# A minibinder for a Solanaceae Retrotransposon Copia-like N-terminal domain-containing protein

Target sequence: MSNLSKLEFVALDVTGKNYLSWVLNAEIHLAAKGFDATITQGNEASSQDKAKTMIFIHHHLDEGLKIEYLTVKDSLELWTDLKERYDHLKATMLPTARYE

Starting binder: SRRRRARPRTPAARARLRRARRAAAIVRLGARAVRRLRELRDVADEDQLNDLINVVVRFGEASLEWIREEDEDGDLADAKEEIEDQVAEARQ

In silico complex, binder last:
């Protein structure tokens, strides 16, 4: 776990400008810690693992975001809420249909 | 008459299993990250793409350093090769 601490990454900006790199970094760090299940739909992750994931995500949120999400208590819920707020890939990755 | 289904019972045997599992998970995550980078290449702006490339490369490099320090008897050689391939692909 600690040997990957060299992968420091910047907290999620309130504007979401760094969301793409932030989410990839967070997924990598959580997977390295064995916490993949805590952010997976339908998971049976332990309460302890979910709590550790919550601490990790909050540690990597801008201070305003920490306060805004203080009442969210489930790691998958927090992860999903952030994705819905900041992941605009559908708008930017929409395939262009060919009309021929 | 080998006992292929015996569970590792010693601390050293459990540590060896944990390292193998961690390496396999790292390879799978790296493969997913490379695929994500490939998908985003057409839509990310240049700065976003450079940031994404750096995430993949730095993860792979840290993982290779971990393998160099922790591998015993070449147990992680396949994982090492896969991670090297992932880093090379991210950089192209």
């Amino acid at each position: 776990m600690s040997n990957l601490s060299k992968l420091e990454f910047v907290a999620l900006d309130v504007t979401g400008k760094n969301y793409l790199s932030w989410v990839l970094n967070a997924e990598i760090h959580l997977a390295a810690k064995g916490f993949d299940a805590t952010i997976t739909q339908g998971n049976e992750a332990s309460s302890q693992d979910k709590a550790k994931t919550m601490i990790f995500i909050h540690h990597h949120l801008d201070e305003g975001l920490k306060i805004e999400y203080l009442t969210v208590k489930d790691s998958l819920e927090l992860w999903t809420d952030l994705k819905e707020r900041y992941d605009h890939l559908k708008a930017t990755m929409l395939p262009t249909a060919r009309y021929e | 008459s080998r006992r292929r289904r015996a569970r590792p019972r010693t601390p050293a045997a459990r540590a060896r299993l944990r390292r193998a599992r961690r390496a396999a998970a790292i390879v799978r995550l790296g493969a997913r990250a490379v695929r994500r980078l490939r998908e985003l290449r057409d839509v990310a702006d240049e700065d976003q793409l450079n940031d994404l490339i750096n995430v993949v490369v730095r993860f792979g490099e840290a993982s290779l350093e971990w393998i160099r320090e922790e591998d015993e008897d070449g147990d992680l050689a396949d994982a090492k090769e896969e991670i090297e391939d992932q880093v090379a692909e991210a950089r192209q």

Every structure and binding effect described here is a computer prediction, not a measurement.

## The binder's helix 1 near target L89

Problem: Rate the binder swap R36N as positive, negative or null for affinity.

Solution: Strongly negative, by prediction. Binder R36 only grazes target L89, yet with the shorter, uncharged asparagine the complex cannot be modelled reliably. So faint a contact does not explain the drop.

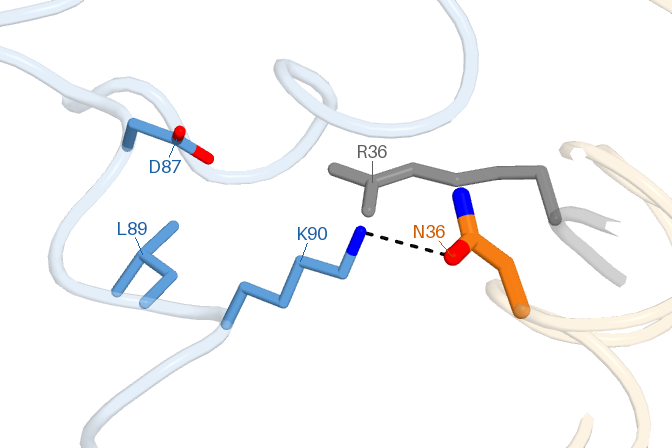
R36N near target D87, L89 and K90, with the old side chain gray, the new one orange and target residues blue. The close-ups each come from a single predicted structure, whose polar contacts are dashed; a bond that most other predictions lack is treated as absent in the text.

Problem: If L40N were adopted, would it be worth keeping for binding?

Solution: No, predicted binding falls steeply. Binder L40 rests against target L89, and the mutant finds no dependable position. A polar amide is probably a poor substitute in a leucine-to-leucine contact.

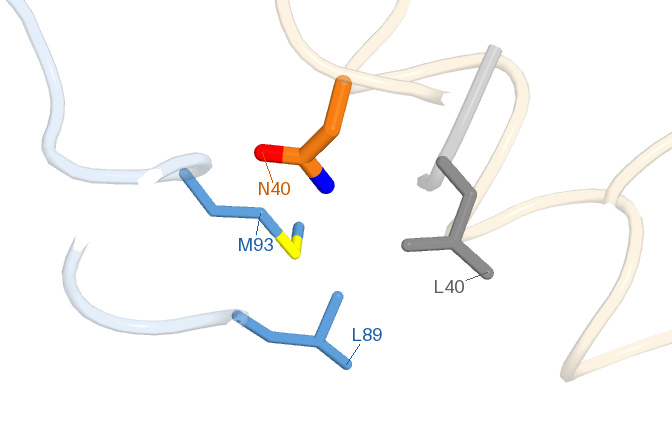
L40N laid onto the earlier design's pose, beside target L89 and M93.

## Helix 2 and the surface around target I28

Problem: With N50Q swapped in, does the binder hold the target any differently?

Solution: Yes, it is predicted to hold on better, and N50Q becomes the running best. Neither amide at position 50 keeps contact with the target. Binder R58 gains a hydrogen bond to the backbone of target E8, so any benefit seems indirect.

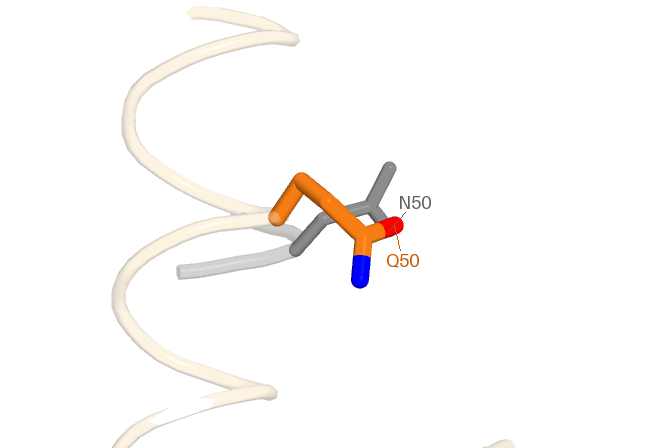
N50Q, with no target residue close enough to draw.

Problem: Is L29A/L40N/F59R positive, negative or null for affinity?

Solution: Strongly negative in the model, with no trustworthy arrangement of the complex. Before the swaps, binder L29 meets target I28, A31 and A32, binder L40 meets target L89, and binder F59 meets target L4 and I28. All those hydrophobic side chains are now gone. L40N was damaging alone, so the other swaps' share is unknown.

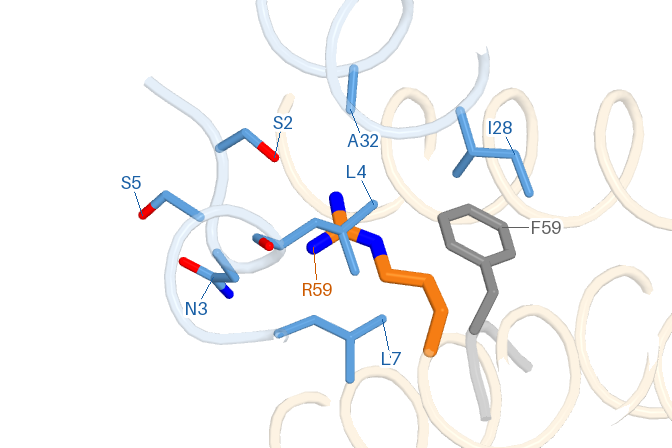
F59R laid onto the earlier design's pose, near target L4, L7, I28 and A32.

Problem: Would L29R/F59N/S63L be worth keeping?

Solution: Yes, predicted binding improves, and these swaps join N50Q in the running best. Binder R29 gives up target A31 and A32 but lies along target E27 and I28, forming salt bridges with target E27 and D36. Binder N59 keeps the phenylalanine's contacts with target L4 and I28 and adds hydrogen bonds to target N25 and H29. Binder L63 reaches target M1, where serine only brushed target L4.

The binder also repositions. Its R22 meets target G34, and its I26 meets target A31 and A32. It loses the salt bridge from its R36 to target E27, and the contacts of its V43 and L52 with target L89 and L24, respectively. The new polar partnerships plausibly help, but no single swap can take the credit.

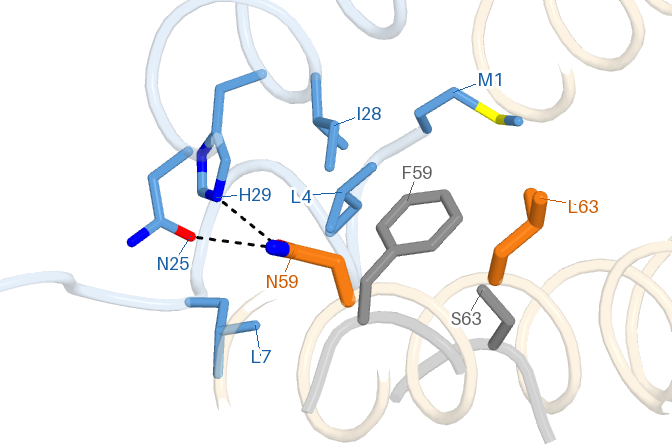
F59N and S63L among target M1, L4, N25, I28 and H29.

Problem: Does N59T change the binder's hold?

Solution: Yes, it is predicted to loosen. Threonine still touches target L4 and I28 but loses the hydrogen bonds to target N25 and H29. Other contacts rearrange, including a new salt bridge from binder R36 to target D87, without making up the loss. Asparagine's longer reach and its amide, both donor and acceptor, probably suit this spot.

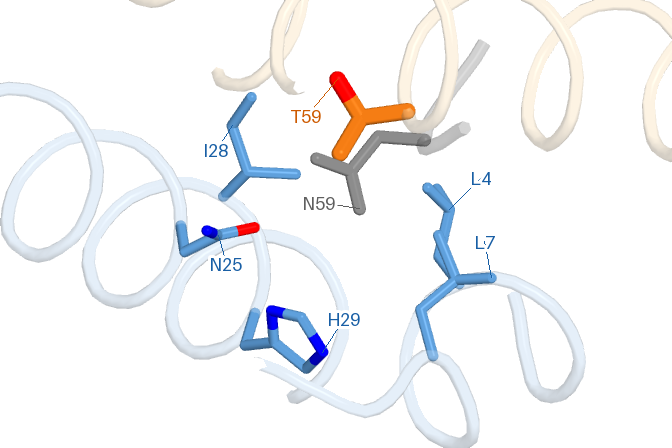
N59T beside target L4, N25, I28 and H29.

Problem: How does L63M rate for affinity?

Solution: Negative, by prediction. Binder L63 leans on target M1, while methionine makes no lasting contact, though binder R28 gains a salt bridge to target D36. Leucine's branched, less flexible shape may sit here more steadily.

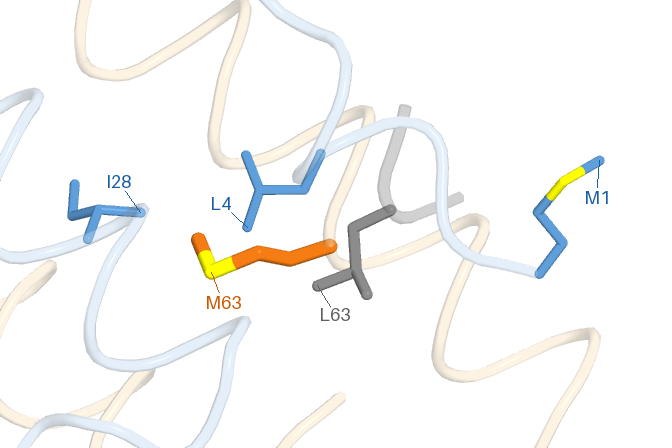
L63M near target M1, L4 and I28.

## Around target L24, E27 and N3

Problem: If A33M were adopted, would binding benefit?

Solution: No, computed binding declines sharply. Binder A33 sits against target L24, which the larger methionine hardly reaches. Binder R32, R36 and N59 lose their links to target E27, L20 and L4, respectively, although binder L63 picks up target L4. The extra bulk probably disturbs a close fit.

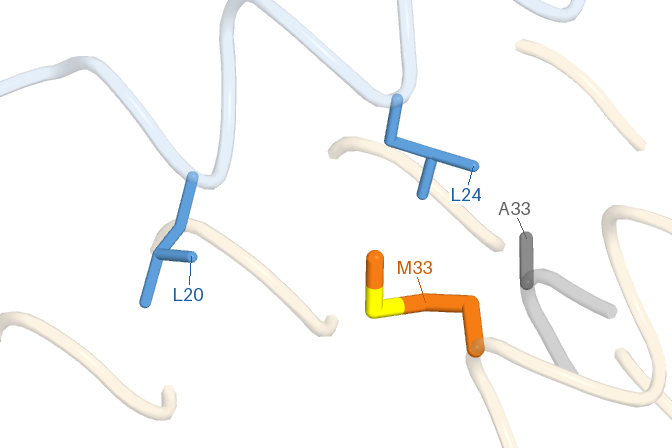
A33M beside target L20 and L24.

Problem: Does the E65S mutant hold on any differently?

Solution: Yes, its predicted hold is weaker. Binder E65 only skims target N3, whereas serine forms a hydrogen bond with it. The contacts do not explain this result; one possibility is that serine, which favors helices less, unsettles helix 2.

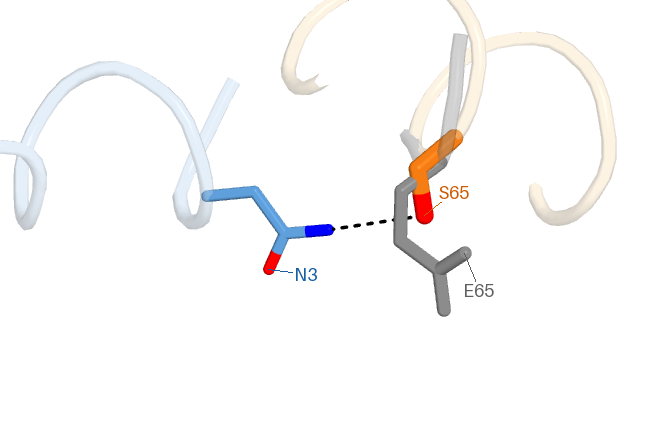
E65S beside target N3.

Problem: Rate A33M/R36M/A62Y for affinity.

Solution: Strongly negative, the model suggests. Binder M33 touches target I28 as well as L24, binder M36 keeps target L20 but drops L24, and binder position 62 moves from target L4 to A32. The binder is displaced, and its R22, I26 and R29 lose target G34, A31 and D36, respectively. A33M alone is already very costly, so the other swaps cannot be judged.

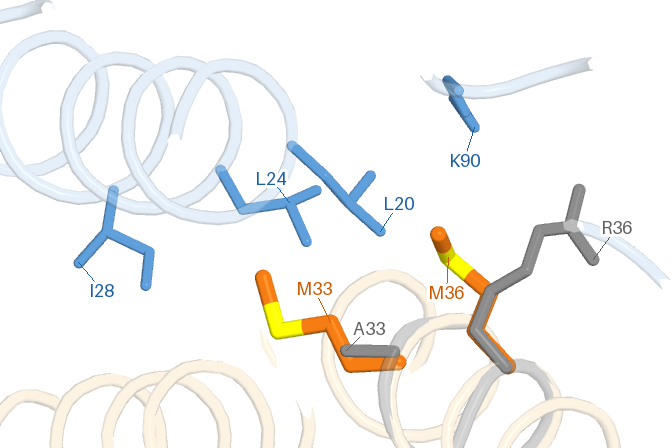
R36M and A33M near target L20, L24 and I28, with the old binder laid onto the new pose.

Problem: Is A33E worth adopting?

Solution: No, binding is expected to decline. Glutamate keeps alanine's contact with target L24 but brings negative charge close to target E27. Binder R29, R32 and R36 lose their links to target I28, E27 and L20, respectively. Repulsion may contribute, but since neutral methionine fares badly too, size is the likelier common cause.

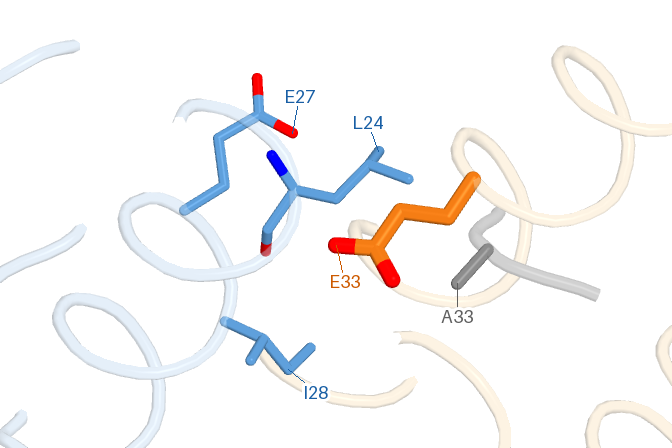
A33E near target L24, E27 and I28.

Problem: With R32E swapped in, does the hold change?

Solution: Not really; it is predicted to stay about the same, so the running best stands. A salt bridge to target E27 gives way to a pairing of like charges. Binder R29 also loses its bridge to target D36, while binder A62 gains target N3. Tolerance of a charge reversal suggests that binder R32's bridge contributes little.

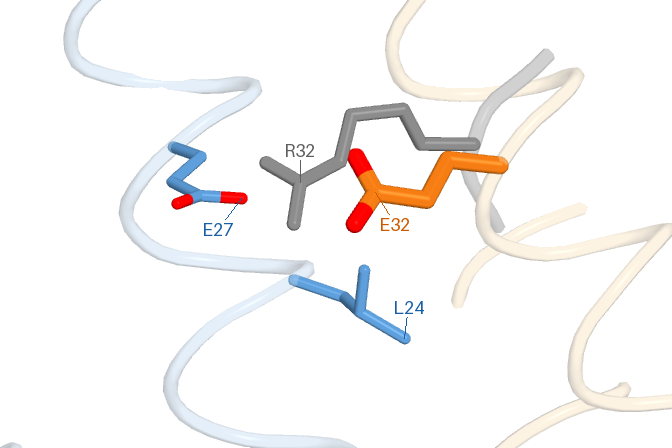
R32E near target L24 and E27.

Problem: Is R32F positive, negative or null?

Solution: Null, by prediction, and it is not carried forward. The ring lies against target E27 and I28 in place of the salt bridge. The binder resettles: its R36 now pairs with target E27 and its R29 and A33 gain contacts, while its R22 and I26 lose target G34, A31 and A32. Gains and losses apparently cancel.

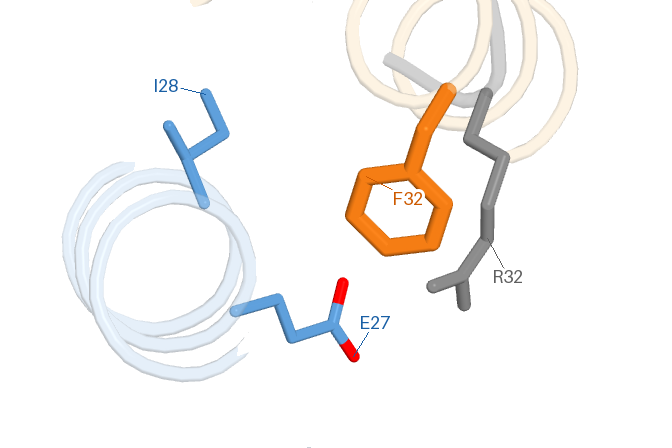
R32F beside target E27 and I28, with the old binder laid onto the new pose.

## The patches at target M1, A32 and L20

Problem: Would L63Y be worth keeping for binding?

Solution: No, predicted binding drops steeply. Leucine nestles against target M1, but with tyrosine no convincing complex emerges. Taken with L63M, this suggests that shape matters here, and that a large ring fits poorly.

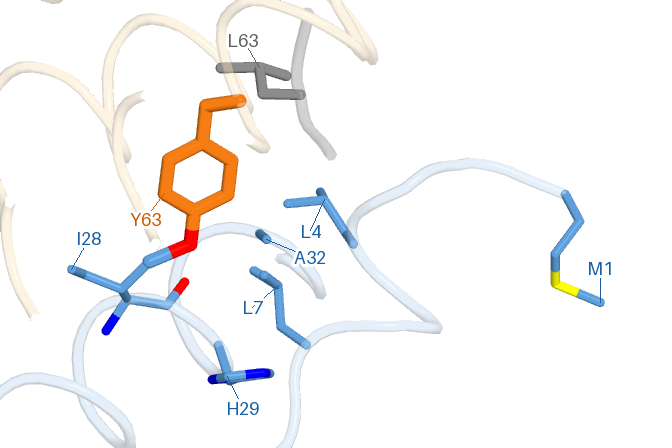
L63Y among target M1, L4, I28 and H29.

Problem: Does I26Y alter the binder's grip?

Solution: Yes, the modelled grip weakens. Binder I26 touches target M1, A31 and A32, whereas tyrosine meets target I28 instead. Binder R22, R58 and W66 lose target G34, L7 and M1, respectively, though binder A62 gains target N3. A compact aliphatic side chain probably matches the alanine surface better.

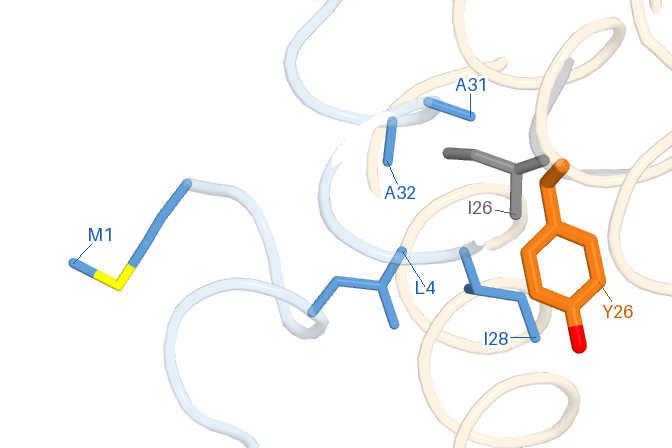
I26Y near target M1, I28, A31 and A32.

Problem: Rate L52Q for affinity.

Solution: Strongly negative, as computed. Glutamine touches target L20 just as leucine does, but binder R29, R36 and R58 lose target I28, L24 and L7, respectively. Placing an amide against a leucine likely costs it water without supplying a hydrogen-bond partner.

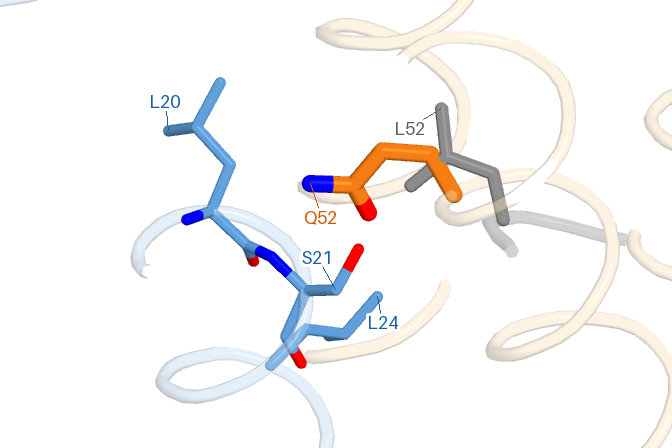
L52Q beside target L20, S21 and L24.

Problem: If R22L were adopted, should it stay?

Solution: No, predicted binding declines greatly. Binder R22 reaches target G34 in a loop, while leucine settles on target A31 and A32. The binder shifts, its I26 moves from those alanines to target I28, and its R29 loses I28. The leucine seems to take over a neighbor's site at the expense of the overall fit.

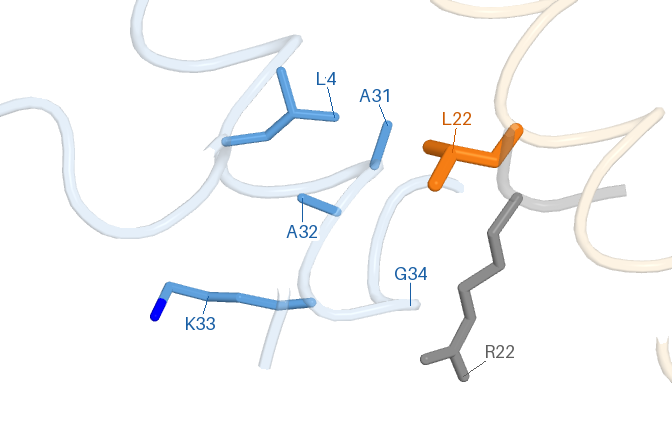
R22L near target A31, A32 and G34.

Problem: Does E65D make a difference to the hold?

Solution: Yes, it is expected to slacken. Both acids only graze target N3. Binder R58 loses target L7, but binder R4 gains a salt bridge to target E44, and binder A25 and R28 engage target D36. These contacts offer no clear explanation, though aspartate, like serine, favors helices less than glutamate.

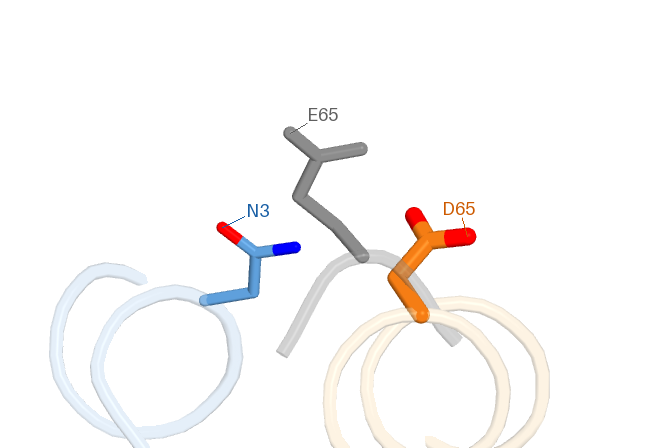
E65D beside target N3.

Problem: How does L52V rate for affinity?

Solution: Positive, by prediction, and it becomes the running best. Valine touches target L20 and L24, where leucine reached only L20. Binder R22 adds target A32, binder A25 meets target D36, and binder R28 forms a salt bridge with that aspartate, while binder R58 loses target L7. Unlike glutamine, valine stays hydrophobic, and its smaller size may let the binder sit closer.

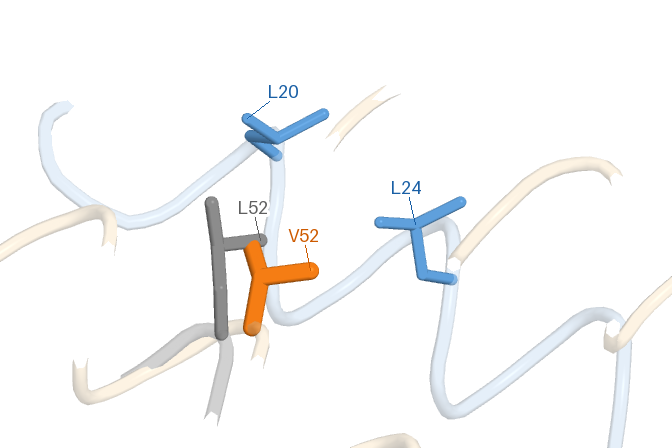
L52V beside target L20 and L24.

## The whole interface

The best design overall carries L29R/N50Q/L52V/F59N/S63L. It is predicted to bind far better than the starting binder, with a confidently modelled interface.

Final binder: SRRRRARPRTPAARARLRRARRAAAIVRRGARAVRRLRELRDVADEDQLQDVINVVVRNGEALLEWIREEDEDGDLADAKEEIEDQVAEARQ

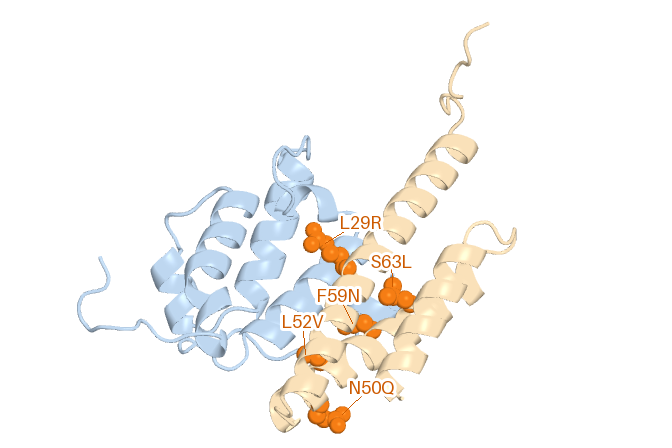
The final complex, with the target pale blue, the binder pale orange and side chains that differ from the start as orange spheres.

The predictions favor a close hydrophobic fit over target L20 and L24, with valine at binder position 52 and alanine at 33, flanked by binder R36 and V55. Near target I28, they favor asparagine at binder position 59, hydrogen bonding to target N25 and H29. Arginines at binder positions 28 and 29 complement target D36, and the latter also pairs with target E27, although neither was tested alone.

Toward the edge, the models favor binder I26 on target A31 and A32, binder R22 reaching target G34, binder L63 near target M1 and L4, and binder E65 beside target N3. Glutamine is preferred to asparagine at binder position 50, away from the target, while position 32 tolerates very different side chains.

The predictions disfavor enlarging binder A33, putting tyrosine at binder position 26 or 63, and shortening binder R22, N59 or E65. They also disfavor glutamine at binder position 52 and, at least in the starting design, asparagine at 36 or 40.